# Mutating a Nanobody Against an SH3-like Domain: Course Notes

## The starting design and how it sat

The target was the histone acetyltransferase Rv0428c-like SH3 domain-containing protein from Actinomycetes; the sequence shown may be only one domain of it. The binder was a nanobody, a single antibody domain that reads its target mainly through three loops, CDR1, CDR2 and CDR3. Every structure and every effect on binding described here was computed, not observed in an experiment. Residues are numbered sequentially along each chain as shown.

Target sequence: MYVVRITPADAGARVSIRRRVAGPLPLTDVVGELLSWTDHCLTIRTRDGSIVRVAETDLVAGRRVPPQPVRRSSSEQAAGQTEANPQ

Starting binder sequence: QVQLVESGGGLVRPGGSLRLSCAASGSSSIMDIMGWYRQAPGKQRELVARIFQNGRAKYADSVKGRFTISRDNAKNAVYLQMNSLKPEDTAVYYCNAQLFTGRELDYWGQGTQVTVSS

Here is the predicted structure of the unmutated complex.
Amino acid sequence: MYVVRITPADAGARVSIRRRVAGPLPLTDVVGELLSWTDHCLTIRTRDGSIVRVAETDLVAGRRVPPQPVRRSSSEQAAGQTEANPQ
Amino acid sequence: QVQLVESGGGLVRPGGSLRLSCAASGSSSIMDIMGWYRQAPGKQRELVARIFQNGRAKYADSVKGRFTISRDNAKNAVYLQMNSLKPEDTAVYYCNAQLFTGRELDYWGQGTQVTVSS
């Protein structure tokens, strides 16, 4: 059973969501930091720094997940970090 | 045209306090994430603190317990209360704001100097 257990109040937390997509496999998972949930759209930064946007209408399931325990690239990585750490 | 206007920097003795302020003008949208970065001479710019639209805040380990970030969504403003300042906090502090609208928009202030010196 698919349940959305997250809300906009979870911005800043790490989440795992399942969303509808086009193509032969109609559902995919996205795991990352929930950067924003405004205007019926979720914006998530994945581990590799990519930004994924998900329309609320495509959101099928979601939950908080524990913080990633080692972040080579962000602190350092990103030296930290680069992605949310622009230059 | 979005502009970030910073204020509140200055010279303070160790153990003192300062409050930085920054407002985003020219935006019709409330920023998704606002924050402060700092850069000391010869060093890379580093995150100090950031705050999400819902009020959740994240801090660099070096400032936890001493600095408090807050925001006022109606004013599109972010604040940094800096207490128990140390010489190693000396840096230029930059305001940052991010807005996600189908693309990532990223805005930076010009920076304000904070100097902690005995």

In the starting model, CDR2 did much of the work. The binder's Arg50 and Lys58 both formed salt bridges with the target's Glu33. Phe52 lay against the target's Ala11, Gly12 and Leu35, while the side chains of Asn54, Arg56 and Lys58 hydrogen-bonded to the target's backbone between Pro8 and Gly12. Arg56 also sat near a like charge, the target's Arg64. From CDR1, Asp32 hydrogen-bonded to the target's Ser36 and Ile33 rested on Leu35. From CDR3, Phe100 covered the target's Leu35 and Thr43, and Glu104 paired with Arg45.

Each trial below altered the working design, meaning the best design so far. A mutation was kept only if the new design was predicted to be better.

## Trial 1: L105Y

Leu105, late in CDR3, had no steady contact with the target. This mutation replaced it with tyrosine, which is larger, aromatic and able to hydrogen-bond.

With L105Y introduced into the binder, binding to the target was predicted to improve, so the mutation was carried forward. Tyr105 made no steady target contact either. The pose shifted, however, and the neighboring Glu104 exchanged its salt bridge with the target's Arg45 for packing against Ile51. The contacts do not explain the gain; an indirect effect on the loop is possible.

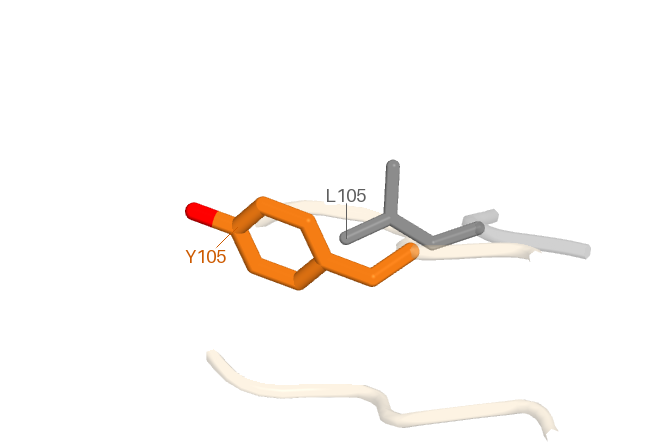
Close-up of L105Y, with the old side chain in gray and the new one in orange; no target residue is close enough to be drawn. Only one of the repeated predictions is pictured each time, with dashes for its possible hydrogen bonds; the text goes by what most predictions agree on, which may be fewer bonds.

## Trial 2: Q98L

Gln98, near the start of CDR3, also lacked a steady target contact. Leucine exchanged its polar side chain for a greasy one of similar length.

Put simply, Q98L was predicted to make this binder stick to the target less tightly, and the working design stayed as it was. Leu98 gained no steady contact, and Glu104 lost its packing on the target's Ile51 as the pose shifted. That loss may have contributed, though it is thin evidence.

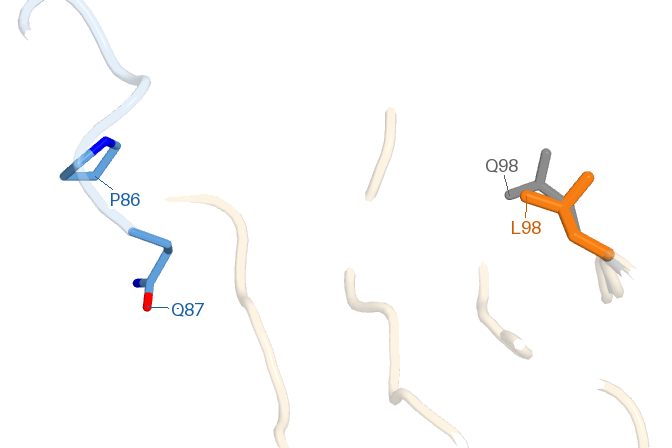
Close-up of Q98L, with the target's Pro86 and Gln87.

## Trial 3: R50W

Arg50, in CDR2, held a salt bridge with the target's Glu33, although the target's Arg45 placed a like charge nearby. Tryptophan brought a large aromatic ring and no charge.

The R50W change seemed to hurt, and the predicted loss was large; it was dropped. The model no longer settled on a trustworthy placement, so no new contacts can be read. A likely reason is that the neutral tryptophan could not replace the charge pairing with Glu33.

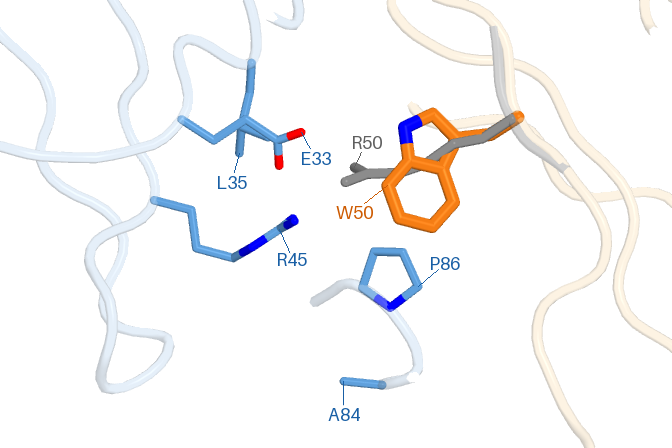
Close-up of R50W, the variant laid onto the earlier design's pose, with the target's Glu33, Leu35, Arg45, Ala84 and Pro86.

## Trial 4: F100M

Phe100, in CDR3, lay over the target's Leu35 and Thr43. Methionine is also greasy, but it is flexible and has no ring.

If F100M were introduced into the binder, binding to the target would be expected to weaken severely. The mutation was not kept. No dependable pose emerged, leaving the fate of the Leu35 and Thr43 contacts unknown. The result suggests that hydrophobicity alone was not enough here and that the flat aromatic ring mattered.

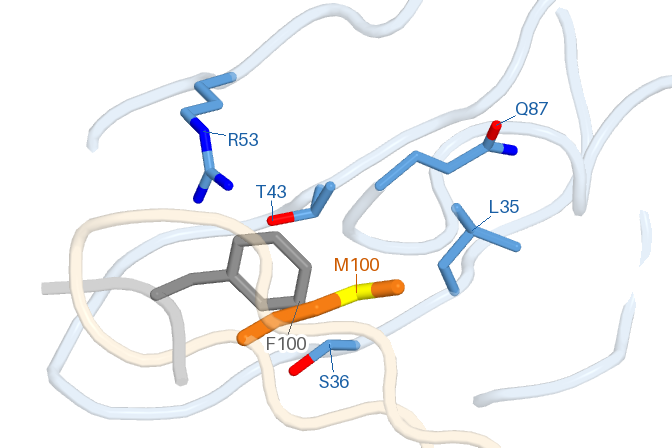
Close-up of F100M, with the target's Leu35, Ser36, Thr43, Arg53 and Gln87.

## Trial 5: S29F, N54H and T101Q

Three mutations came together. Ser29, in CDR1, had no steady target contact. Asn54, in CDR2, packed on the target's Ala9 and hydrogen-bonded to the backbone of Ala9 and Ala11. Thr101, in CDR3, only grazed the target's Arg53.

Put simply, the trio was predicted to make this binder stick to the target more tightly, and all three mutations were carried forward. Phe29 still made no steady contact. His54 packed on the target's Pro8 and Ala9 and hydrogen-bonded to the backbone of Pro8, while Gln101 hydrogen-bonded to Asp39. With the shifted pose, the binder's Arg56 gained a salt bridge to the target's Asp10 and packing on Ala13. These new polar and charged contacts may account for the gain, but the trial cannot divide credit among the three.

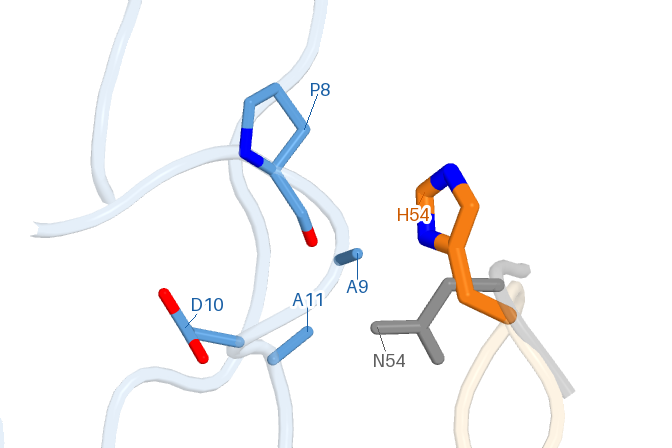
Close-up of N54H, with the target's Pro8, Ala9, Asp10 and Ala11.

## Trial 6: R56T, A57G and F100Y

In the new working design, Arg56 formed a salt bridge with the target's Asp10, hydrogen-bonded to the backbone of Ala11 and packed on Gly12 and Ala13. Its CDR2 neighbor Ala57 had no steady contact. Phe100 now covered the target's Leu35, Ser36 and Thr43. The mutations put in a short polar threonine, a glycine and a tyrosine.

Together, these changes seemed to hurt, with a large predicted loss, and none was kept. The complex could not be placed reliably. Threonine has no charge to pair with Asp10, which may be part of the reason, but the three effects cannot be separated.

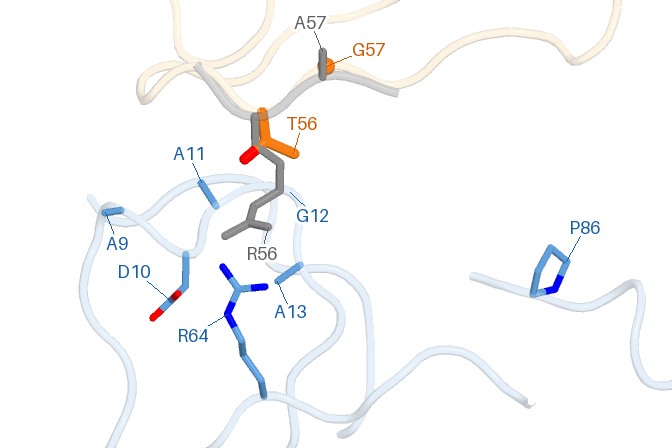
Close-up of R56T and A57G, with the target's Ala9, Asp10, Ala11, Gly12, Ala13, Arg64 and Pro86.

## Trial 7: F52S, A57I and F100V

Phe52, in CDR2, packed on the target's Ala11, Gly12 and Leu35, and Phe100 covered Leu35, Ser36 and Thr43. Ala57 had no steady contact. Serine and valine removed both aromatic rings, while isoleucine enlarged position 57.

With these three introduced into the binder, binding to the target was predicted to weaken greatly, and the working design stood. The model offered no believable pose to inspect. Losing two aromatic rings from one greasy patch is a plausible cause, although the share owed to each mutation is unknown.

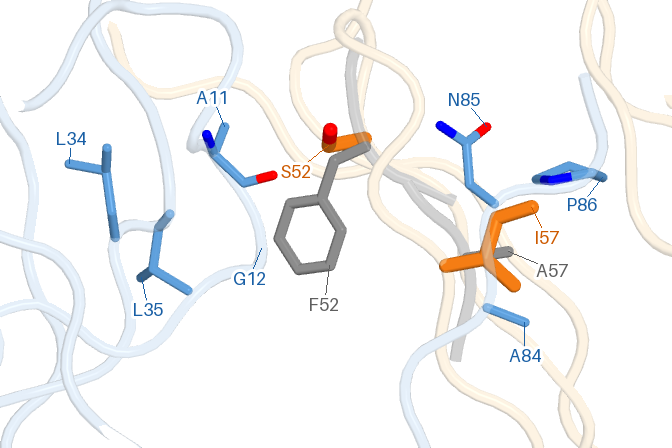
Close-up of F52S and A57I, the variant laid onto the earlier design's pose, with the target's Ala11, Gly12, Leu34, Leu35, Ala84, Asn85 and Pro86.

## Trial 8: D106S

Asp106, near the end of CDR3, had no steady target contact. Serine kept a small polar side chain but removed the negative charge.

Put simply, D106S was predicted to make this binder stick to the target far less tightly, and it was set aside. The binder's placement became uncertain. Since Asp106 had touched nothing steadily, its contacts give no explanation for so large a drop.

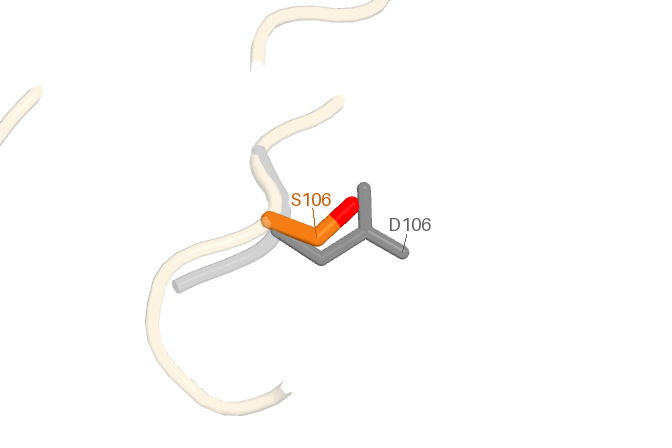
Close-up of D106S, the variant laid onto the earlier design's pose; no target residue is close enough to be drawn.

## Trial 9: I33M, R56M and F100Y

Ile33, in CDR1, rested on the target's Leu35. Arg56 still had its salt bridge to Asp10, its hydrogen bond to the backbone of Ala11 and its packing on Gly12 and Ala13. Phe100 covered Leu35, Ser36 and Thr43. Methionine replaced the first two, and tyrosine the third.

This combination seemed to hurt, again by a wide predicted margin, and was not adopted. No pose could be trusted. Methionine cannot form Arg56's salt bridge, a likely part of the problem, but the trial does not isolate it.

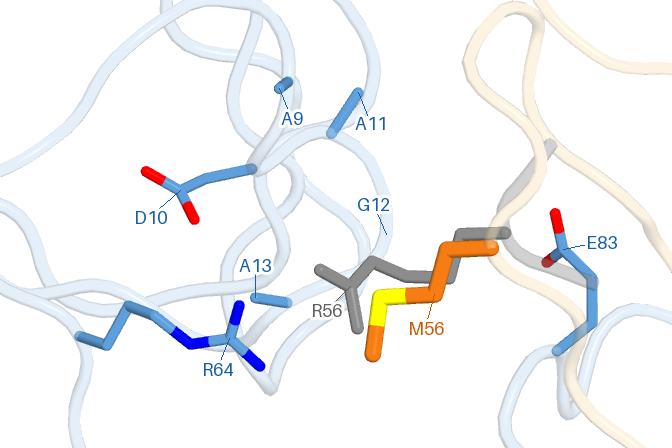
Close-up of R56M, with the target's Ala9, Asp10, Ala11, Gly12, Ala13, Arg64 and Glu83.

## Trial 10: Q53L

Gln53, in CDR2, made only a glancing contact with the target's Thr38. Leucine is similar in size but cannot hydrogen-bond through its side chain.

If Q53L were introduced into this working design, binding to the target would be expected to weaken sharply. It was not carried forward. The model lost its firm placement, and the slight original contact does not explain why.

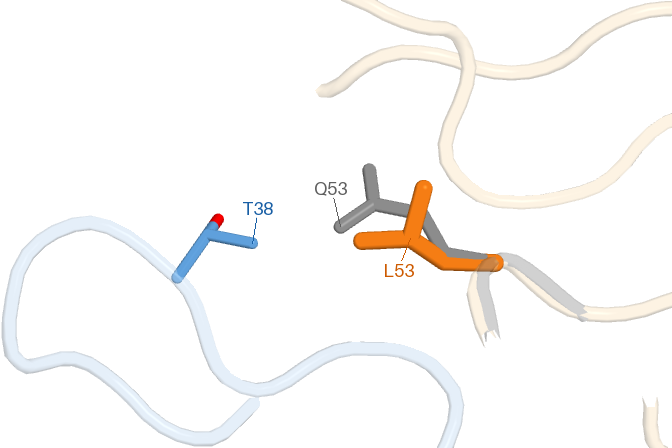
Close-up of Q53L, the variant laid onto the earlier design's pose, with the target's Thr38.

## Trial 11: K58L

Lys58, in CDR2, formed a salt bridge with the target's Glu33, hydrogen-bonded to the backbone of Gly12 and packed on that glycine. Leucine kept some bulk but lost the positive charge.

Put simply, K58L was predicted to make this binder stick to the target less tightly, so lysine stayed. Leu58 merely brushed Glu33. The probable reason is direct: a greasy side chain can neither pair with an acid nor supply the lost hydrogen bond.

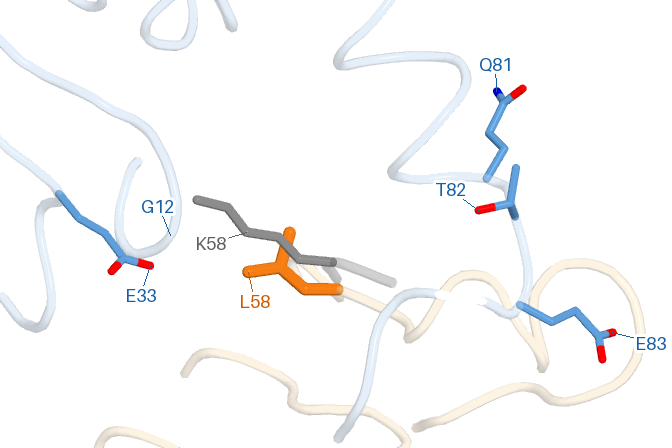
Close-up of K58L, with the target's Gly12, Glu33, Gln81, Thr82 and Glu83.

## Trial 12: H54S, Q98E and Q101S

His54 packed on the target's Pro8 and Ala9 and hydrogen-bonded to the backbone of Pro8. Gln101 hydrogen-bonded to Asp39, and Gln98 had no steady contact. The mutations shortened positions 54 and 101 to serine and gave position 98 a negative charge.

The triple change seemed to hurt, with a large predicted loss, and was rejected. No reliable pose remained. The shorter serines may have reached the target less well, but the new charge came with them, so the cause stays open.

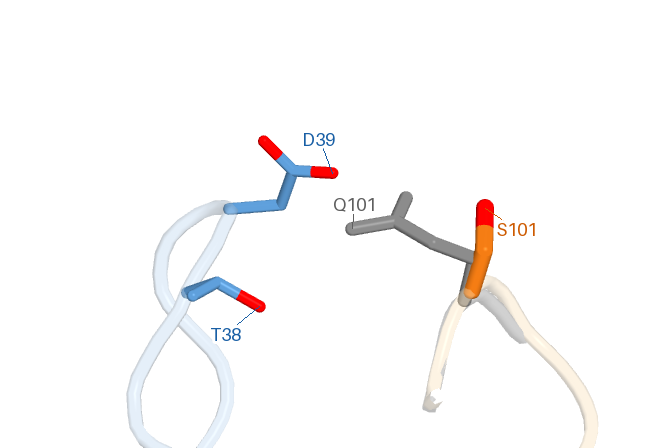
Close-up of Q101S, the variant laid onto the earlier design's pose, with the target's Thr38 and Asp39.

## Trial 13: H54L, A57S and E104I

His54 had the same contacts with the target's Pro8 and Ala9. Ala57 had no steady contact, and Glu104 just reached Ile51. Leucine, serine and isoleucine took their places.

With these three introduced, binding to the target was predicted to stay about the same, so the working design was retained. Leu54 still packed on Pro8 and Ala9, and Ile104 packed on Ile51, greasy against greasy. Ser57 added nothing steady, while Arg56 lost its hydrogen bond to the backbone of Ala11. Gains and losses may have roughly balanced.

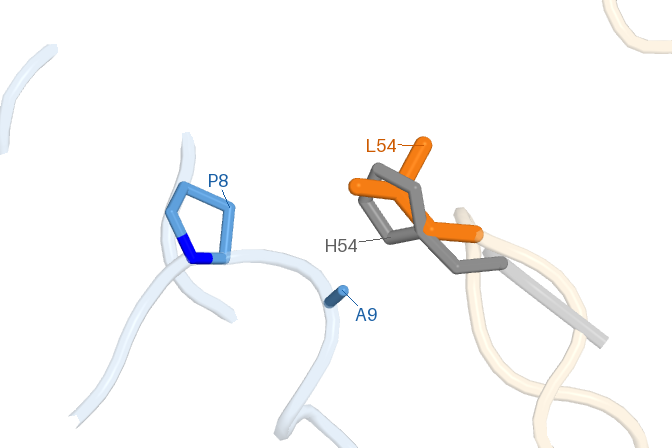
Close-up of H54L, with the target's Pro8 and Ala9.

## Trial 14: I30T, Q53L and D106S

Ile30, in CDR1, and Asp106, in CDR3, had no steady target contact, and Gln53 only skimmed Thr38. Two of these mutations, Q53L and D106S, had already been tried singly; here they came together with I30T.

Put simply, the set was predicted to make this binder stick to the target more tightly, and all three mutations joined the working design. Thr30 had no steady contact, and Leu53 still only skimmed Thr38. Ser106 came lightly against the target's Ala79, Thr82 and Glu83 in a shifted pose. Removing a negative charge near Glu83 might have helped, but these faint contacts do not explain why the set succeeded where two of its members had failed alone.

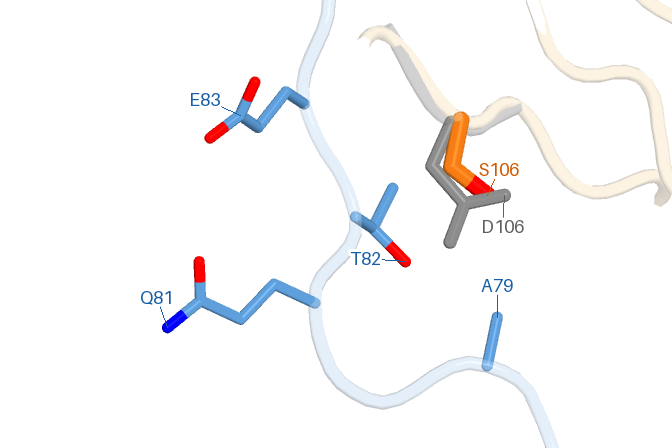
Close-up of D106S, the old binder laid onto the new pose, with the target's Ala79, Gln81, Thr82 and Glu83.

## Trial 15: Q98L

This mutation returned in a changed background. Gln98 now lightly touched the target's Arg45.

This time the Q98L change seemed to do nothing much, according to the prediction, and glutamine was kept. Leu98 had no steady contact, and the pose shifted. Losing so faint a touch would plausibly cost little.

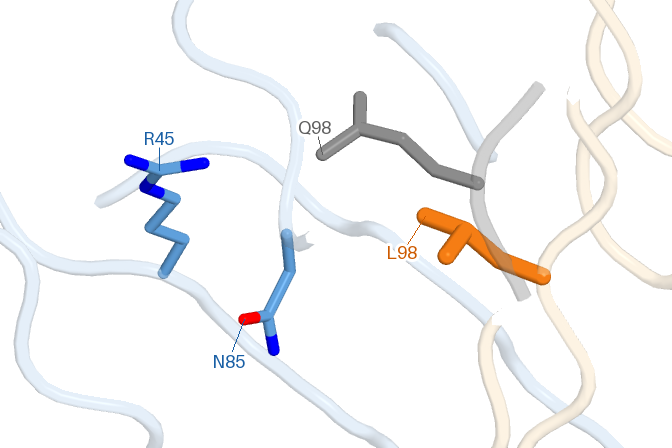
Close-up of Q98L, with the target's Arg45 and Asn85.

## Trial 16: L99E

Leu99, in CDR3, brushed the target's Gln87. Glutamate replaced a greasy side chain with a negatively charged one.

If L99E were introduced into the binder, binding to the target would be expected to weaken drastically. Leucine was kept. Glu99 had no steady contact, and the pose shifted. The faint contact lost cannot account for the size of the drop; a charge may simply be poorly tolerated at this spot.

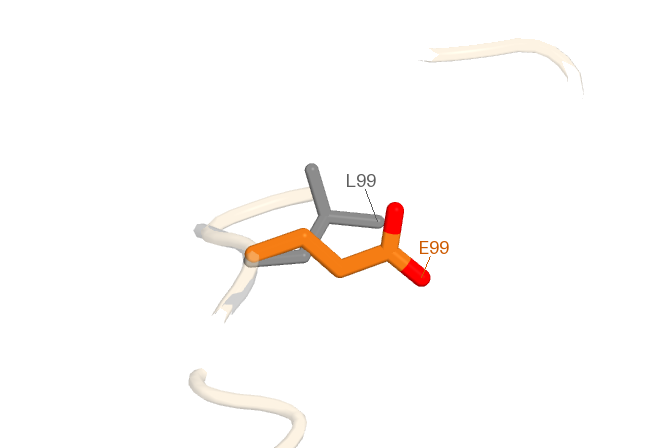
Close-up of L99E, the old binder laid onto the new pose; no target residue is close enough to be drawn.

## Trial 17: S106D

This mutation restored the original aspartate at position 106, where serine lightly touched the target's Ala79, Thr82 and Glu83.

Put simply, S106D was predicted to make this binder stick to the target just as before, and the working design kept its serine. Asp106 had no steady contact. The serine's light touches therefore seem to have been worth little in this background.

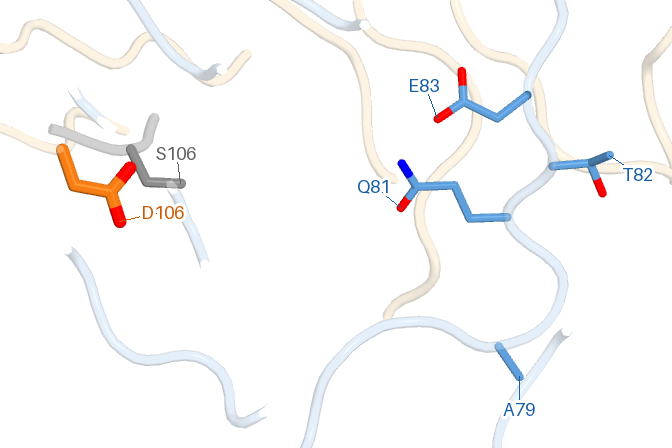
Close-up of S106D, with the target's Ala79, Gln81, Thr82 and Glu83.

## Trial 18: G102P

Gly102, in CDR3, barely met the target's Arg53. Proline replaced the most flexible residue with the most rigid.

The G102P change seemed to help, by prediction, and it entered the working design. Pro102 itself had no steady contact. Nearby, the backbone of Phe100 gained a hydrogen bond to Arg53, and Gln101 packed on the target's Asp39 and Cys41, while Asp32 lost its hydrogen bond to Ser36. A stiffer loop may have favored the CDR3 contacts.

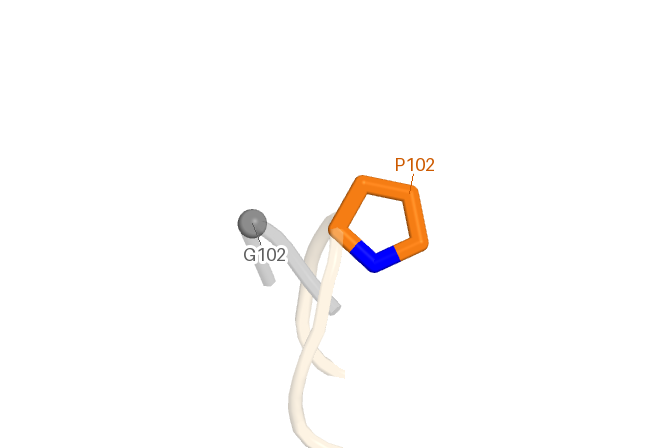
Close-up of G102P; no target residue is close enough to be drawn.

## The final design

The best design overall was the one from Trial 18, carrying L105Y, S29F, N54H, T101Q, I30T, Q53L, D106S and G102P. It was predicted to bind far better than the start, with a confidently modelled interface.

Final binder sequence: QVQLVESGGGLVRPGGSLRLSCAASGSSFTMDIMGWYRQAPGKQRELVARIFLHGRAKYADSVKGRFTISRDNAKNAVYLQMNSLKPEDTAVYYCNAQLFQPREYSYWGQGTQVTVSS

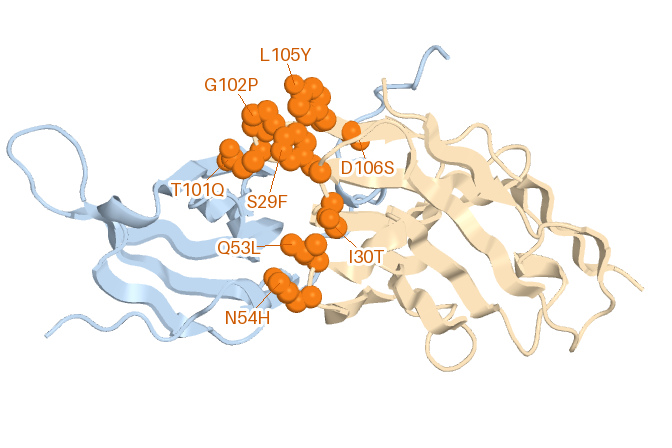
The whole final complex, with the target in pale blue, the binder in pale orange and the side chains that differ from the start as orange spheres.

## What this target wants from a binder

The predictions favor positive charge in CDR2 facing the target's acids. Arginine at 50 and lysine at 58 both pair with Glu33, and replacing either one alone was predicted to hurt. Arginine at 56 pairs with Asp10, but its replacements always came with changes at Phe100, so its own importance is likely rather than shown.

They also favor aromatic side chains against the greasy surface around Ala11, Gly12, Leu35 and Thr43. Phenylalanine at 100 has the clearest support, since methionine alone was predicted to be much worse; tyrosine and valine failed only in company. Phenylalanine at 52 fits the same surface but was never tested alone. Position 54 needs a side chain that can pack on Pro8 and Ala9: histidine did so, and leucine kept the contact without a predicted loss overall.

Away from direct contact, tyrosine at 105 and proline at 102 each helped alone, a reminder that loop residues can matter without touching the target. Positions 53, 98 and 106 depended on their background, so a verdict there should be retested when the rest of the design changes. The changes to avoid are those that strip the charge from 50 or 58, take the ring from 100, or put a negative charge at 99.